The target is an antirestriction protein from Gammaproteobacteria. Its site combines aromatic-rich helices with a polar patch of strand and loop that includes the C-terminus.

Target sequence: MSITRKIVEGKSRTGILPRYIGNQFMHFEQMIYGYANHFVEGYQGGFWKFYSLSNEGFYMSLDSDKEFTFANPDNYFSESMDADTMSIIINLYVYNHLAFKYEHQNSVASARFTKLYLHLNDYATEHPNAATIFRAID

Starting nanobody, numbered sequentially along the chain: QVQLQESGGGLVQPGGSLRLSCAASGFTFSLFGMRWYRQAPGEEREFVAFISKSGSKTNYADSVKGRFTISRDNGKNTLYLQMNSLKPEDTAVYFCVARLYYGVESWGQGTQVTVSS

Modelled complex:
């Protein structure tokens, strides 16, 4: 049962964040950029692609051919990886953060971010760099 | 709502052993890495040990390496610290800590460990 990924391009990008993320979509987007600035060595912005997943998942992925070092001293992780692998890790971190943040403030939002986390996590189990991703979020 | 409750502290002779436990509730324990910290009288809180959410990765302060072992049982929502070859300088209040996301931590009340003859 393979989870497929589809790029969201052109006019379809408009409105896709509110559809998947809900009312907190601007906050979510800013947190993606903030997490990249905090954890990713050499990140200086760029264009982020939007991917929808066949299991109703979603994630933002930096459009870059560069390798990046993702470093989180809190779990003693530091490894270099491609932009897509780094991006999946960032989205998983942000989904987990927002699910917890809203747990007692907005249960609908918390449940939505939990669902998004689980769907991206399932995709990550099938990803070529699954081992790296799961070490980074461990 | 996050609750961390330490137990297992006490008075022990130099060279002795203790096992600390931390019961966790109010959050999904298996999704977060866990830590032990300690604080001796008049001192700052000091990192002791870390364990990743799966338990596959650990890290220790140099002062406790080889003597202390951190572990967890995700089925029981419990964190452990096995302390062997205890020394007087290990005397402290030991805290269970959950770092929920960067910049946000939850701390237990602490359990006293006293190493004295």
């Amino acid at each position: 049962m393979s989870i497929t990924r589809k790029i969201v391009e052109g006019k379809s990008r408009t409105g896709i964040l509110p559809r998947y993320i809900g009312n907190q979509f601007m906050h979510f987007e800013q947190m993606i950029y903030g997490y990249a600035n905090h954890f990713v060595e050499g990140y200086q912005g760029g264009f982020w692609k939007f991917y929808s997943l066949s299991n109703e998942g979603f994630y933002m992925s930096l459009d870059s051919d560069k390798e990046f070092t993702f470093a989180n001293p809190d779990n003693y992780f530091s490894e270099s990886m491609d932009a897509d692998t780094m991006s999946i890790i960032i989205n998983l971190y942000v989904y987990n953060h927002l699910a917890f943040k809203y747990e007692h403030q907005n249960s609908v939002a918390s449940a939505r971010f939990t669902k998004l986390y689980l769907h991206l996590n399932d995709y990550a189990t099938e990803h070529p760099n699954a081992a790296t991703i799961f070490r980074a979020i461990d | 709502q996050v609750q961390l409750q330490e137990s297992g502290g006490g008075l022990v002779q130099p060279g002795g052993s203790l096992r600390l436990s931390c019961a966790a509730s109010g959050f999904t324990f298996s999704l977060f890495g866990m830590r032990w910290y300690r604080q001796a009288p008049g001192e700052e809180r000091e990192f002791v040990a870390f364990i990743s959410k799966s338990g596959s990765k650990t890290n220790y302060a140099d002062s406790v390496k080889g003597r202390f072992t951190i572990s967890r049982d995700n089925g029981k929502n419990t964190l452990y610290l096995q302390m062997n070859s205890l020394k007087p300088e290990d005397t402290a209040v030991y805290f269970c800590v959950a770092r929920l996301y960067y910049g946000v931590e939850s701390w237990g009340q602490g359990t006293q460990v006293t190493v004295s003859s």

Initially, CDR1 and CDR3 rested against the target's helical F100, while CDR2 gripped the terminal D138. All structures and outcomes here were computed from models, not measured.

## Trial 1

Swapping K to F at position 53 and R to K at position 99 ranked lower than the start. In CDR2, F53 could not replace lysine's hydrogen bond to the target's I137 backbone. In CDR3, K99 kept the salt bridge to target D74 but lost arginine's packing. Either loss may have mattered.

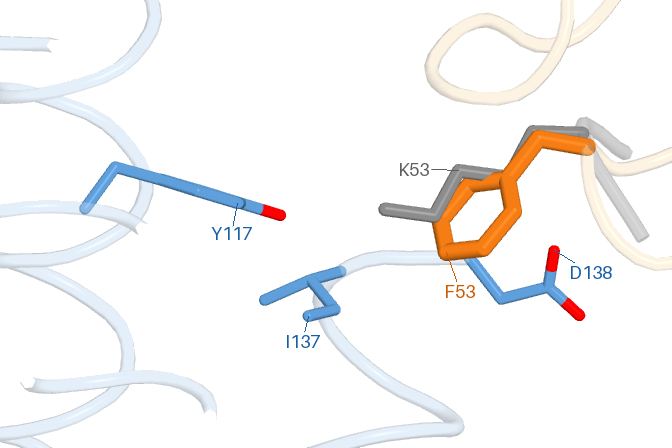
K to F at binder position 53 near target Y117, I137 and D138, with the old side chain gray, the new orange and target residues blue. Dashes in these pictures mark polar contacts in a single prediction; the discussion ignores those that don't recur across predictions.

## Trial 2

With K to Y at position 57 and Y to F at position 102, the ranking was essentially unchanged, so the start was kept. Y57 still touched target Y76 but gave up lysine's hydrogen bonds. F102 retained target H38 while losing Y35 and F39. A new bond from binder G26 to target H104 perhaps compensated.

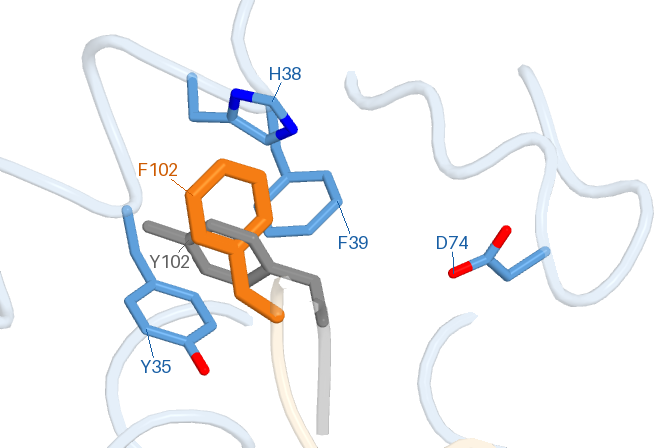
Y to F at position 102, beside target Y35, H38 and F39.

## Trial 3

S to R at position 52, with Y to K at position 102, scored far below the start. No reliable binding geometry emerged, leaving the cause uncertain. The serine had hydrogen-bonded to target D138, where arginine may have been too bulky.

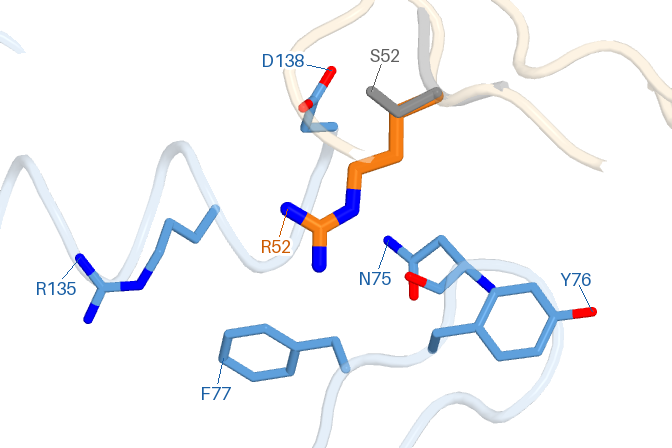
S to R at position 52, overlaid on the earlier pose, near target N75 and D138.

## Trial 4

G to A at position 33, Y to F at position 102 and G to P at position 103 together ranked far lower. Again the model could not place the nanobody confidently. Neither glycine had held a steady contact, so altered loop shape is one possibility.

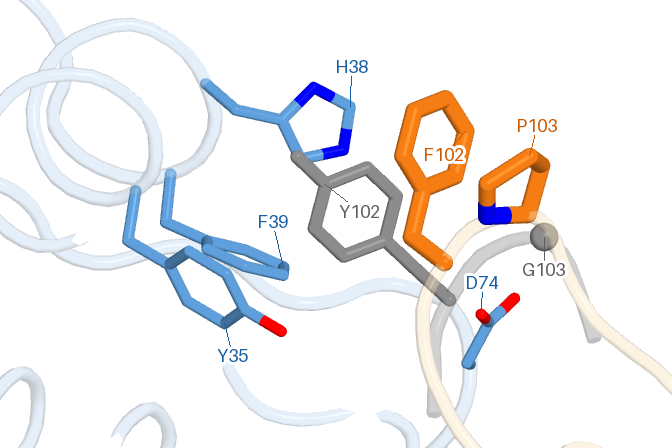
Y to F at position 102 and G to P at 103, near target Y35, H38 and F39.

## Trial 5

G to Y at position 33 and K to R at position 53 were expected to enhance affinity, giving a new best design so far. Where CDR1's glycine had offered nothing steady, Y33 packed against target D74, N75 and D138 and hydrogen-bonded to N75. A ring with a polar tip plausibly suits this patch. R53 preserved the bond to the target's I137 backbone, and binder R35 gained a salt bridge to D74.

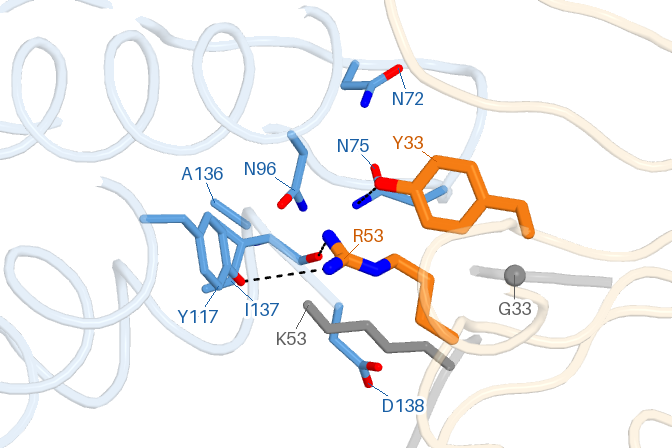
G to Y at position 33 and K to R at 53, around target N75, I137 and D138.

## Trial 6

Y to T at position 101 plus Y to R at position 102 scored below the best design so far. Y101 had packed against target Y93 and bonded to the I137 backbone, probably beyond threonine's reach. R102 traded packing against target Y35 for a backbone bond to D74.

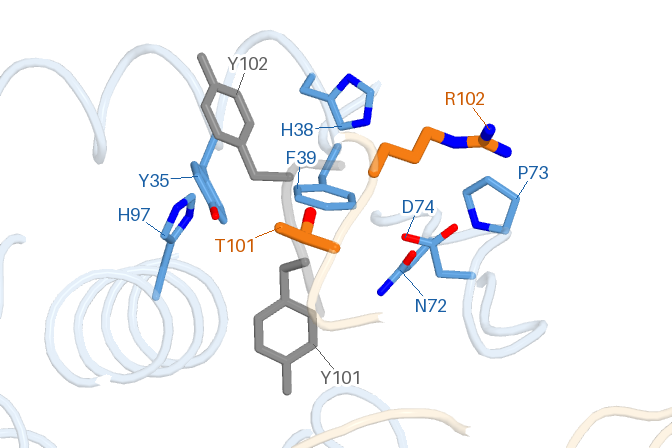
Y to T at position 101 and Y to R at 102, near target Y35, D74 and H97.

## Trial 7

A much lower rank followed F to L at position 32, K to R at position 57 and Y to D at position 102. L32 still met target F100, and R57 exchanged contact with target Y76 for other backbone bonds. D102 only grazed target Y35, and a carboxylate seems a poor match for that aromatic surface.

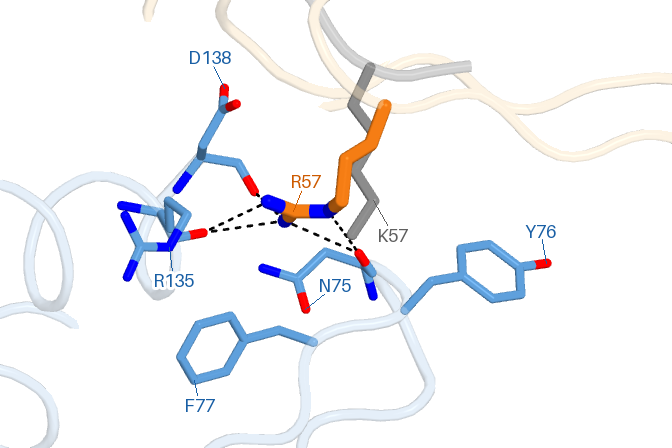
K to R at position 57, near target N75, Y76, R135 and D138.

## Trial 8

L to K at position 31 and S to I at position 52 ranked far lower, without a dependable pose. L31 had only brushed target N96, whereas S52 had bonded to D138. The contacts could not show which swap was responsible.

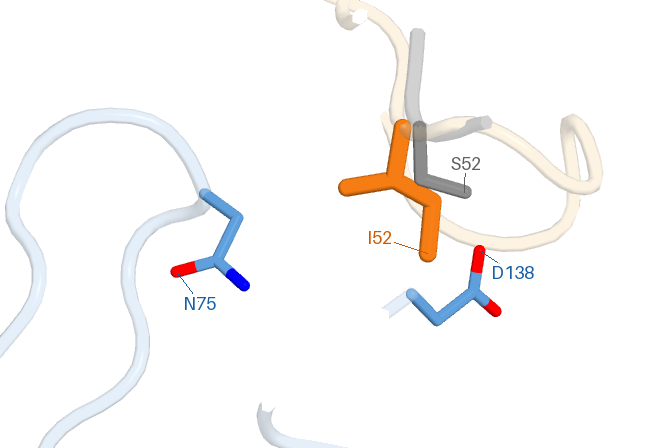
S to I at position 52, beside target N75 and D138.

## Trial 9

The variant with F to L at position 50 and R to K at position 53 was expected to be a much weaker binder. The smaller L50 lost phenylalanine's packing against target N75 and Y76. K53 still held I137 and D138, making the missing ring the likelier cause.

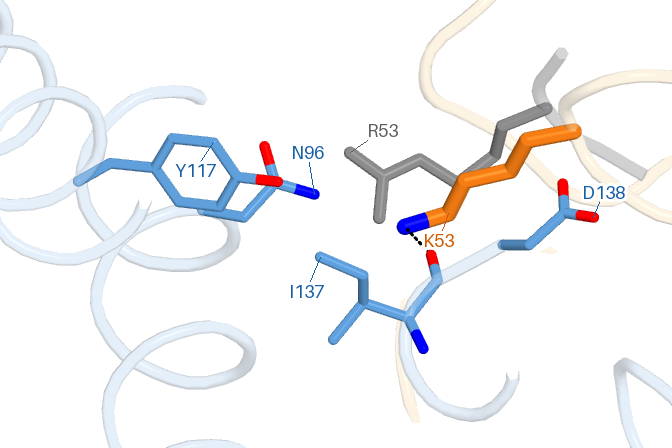
R to K at position 53, near target Y117, I137 and D138.

## Trial 10

F to Y at position 32, T to Y at position 58 and L to P at position 100 scored above the best design so far and were carried forward. Both old residues at 32 and 100 had packed only against target F100. Y32 added hydrogen bonds to the target's N96 and F100 backbone, while P100 extended its packing to N96 and H97, suggesting a closer fit to this helix. Position 58 made no steady contact before or after.

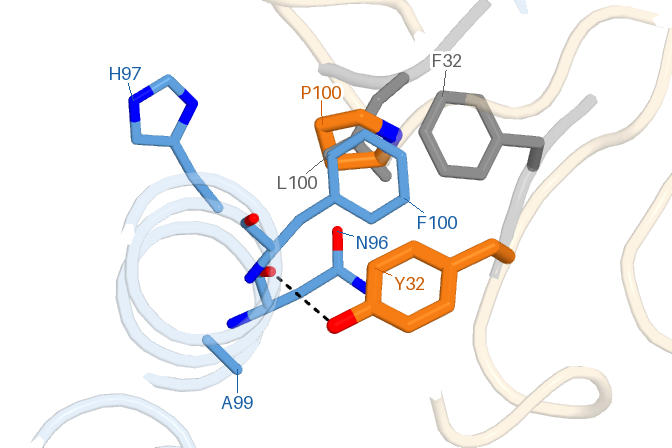
F to Y at position 32 and L to P at 100, against target N96, H97 and F100.

## Trial 11

S to P at position 56, Y to F at position 101 and G to S at position 103 were expected to reduce affinity. P56 lost serine's hydrogen bond to target D138. F101 stayed packed but lost tyrosine's bonds to target Y117 and I137. Those losses apparently outweighed gains such as S103's bond to target H97.

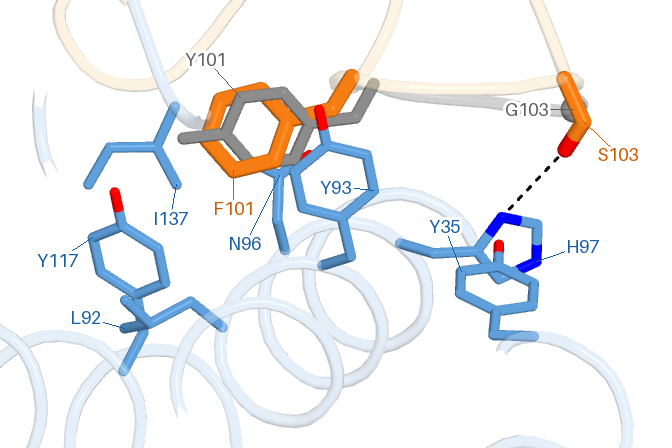
Y to F at position 101 and G to S at 103, near target Y93, H97, Y117 and I137.

## Trial 12

Combining L to A at position 31, Y to L at position 33 and S to Y at position 52 ranked far lower. A31 no longer reached target Y117, and L33 lost tyrosine's bonds to N75 and D138. Y52 contacted both of those residues, but seemingly could not compensate.

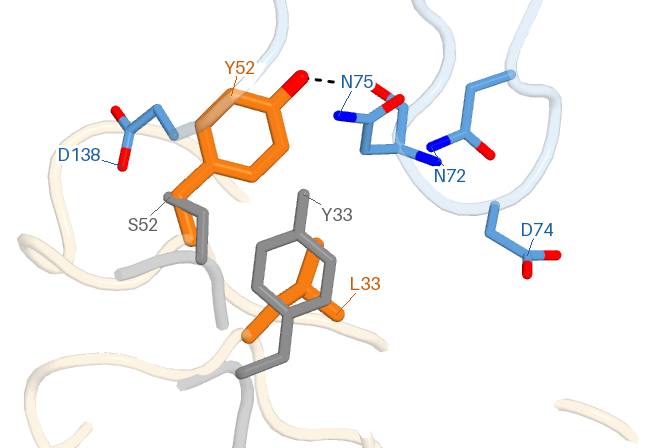
Y to L at position 33 and S to Y at 52, near target N75 and D138.

## Trial 13

L to F at position 31 with S to V at position 52 ranked higher and became the best design so far. The larger F31 kept target Y117 and also reached L118, plausibly covering more hydrophobic surface. V52 surrendered serine's bond to D138 but packed against both N75 and D138. Nearby, binder Y33 gained a bond to target N72.

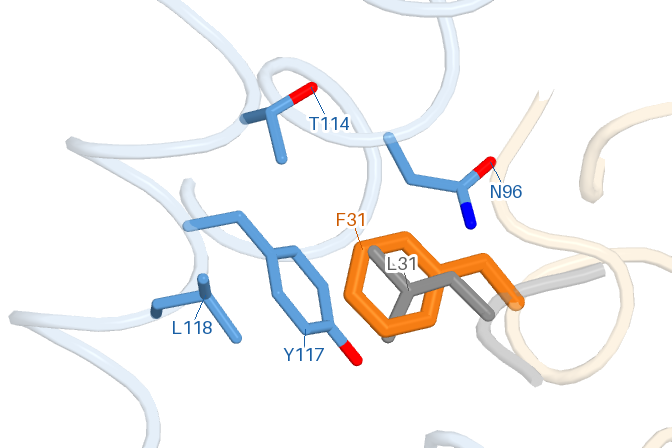
L to F at position 31, beside target N96, Y117 and L118.

## Trial 14

Y to F at position 32 and Y to L at position 33 scored far below the best design so far. F32 kept target F100 but lost N96. L33 made only glancing contact where tyrosine had bonded to target N72, N75 and D138. Both swaps removed hydroxyls, so lost hydrogen bonding probably contributed.

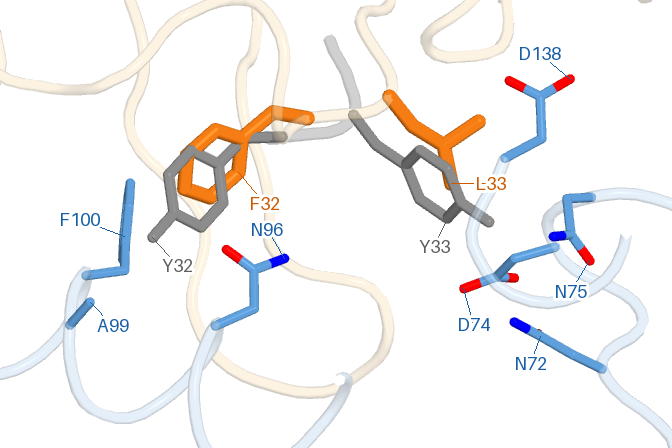
Y to F at position 32 and Y to L at 33, near target N75, N96, F100 and D138.

## Trial 15

R to G at position 53 and Y to F at position 101 were expected to reduce affinity sharply. Glycine lost all of arginine's hold on target Y117, I137 and D138. F101 remained well packed, but neither position now bonded to the I137 backbone, a likely cost.

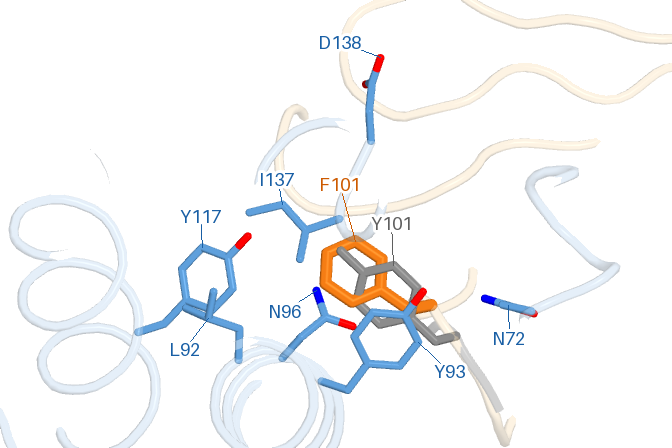
Y to F at position 101, among target Y93, N96, Y117 and I137.

## What this target wants

The best design overall came from trial 13, incorporated the swaps from trials 5 and 10, and ranked far above the start with a confidently modelled interface.

Final sequence: QVQLQESGGGLVQPGGSLRLSCAASGFTFSFYYMRWYRQAPGEEREFVAFIVRSGSKYNYADSVKGRFTISRDNGKNTLYLQMNSLKPEDTAVYFCVARPYYGVESWGQGTQVTVSS

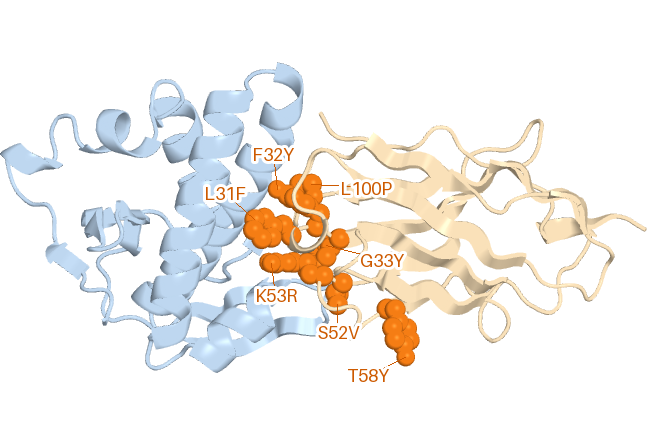
The final complex, with the target pale blue, the binder pale orange and side chains that differ from the start as orange spheres.

Swaps were never tested singly, so individual preferences remain inferences. Along the target's helices, the predictions favor rings: binder F31 against Y117 and L118, Y32 and P100 against F100 and its neighbours, Y101 against Y93, and an aromatic at 102 against H38.

At the polar patch, they favor hydrogen bonding backed by packing. Binder Y33 spans target N72, N75 and D138, while R53 and Y101 bond to the I137 backbone. Binder S54 and S56 hold D138, R99 pairs with D74, and F50 and a compact V52 pack alongside.

The predictions argue against removing the hydroxyls at binder positions 32, 33 and 101, shrinking 50, losing the donor at 53, placing anything larger than valine at 52, or putting a charge at 102.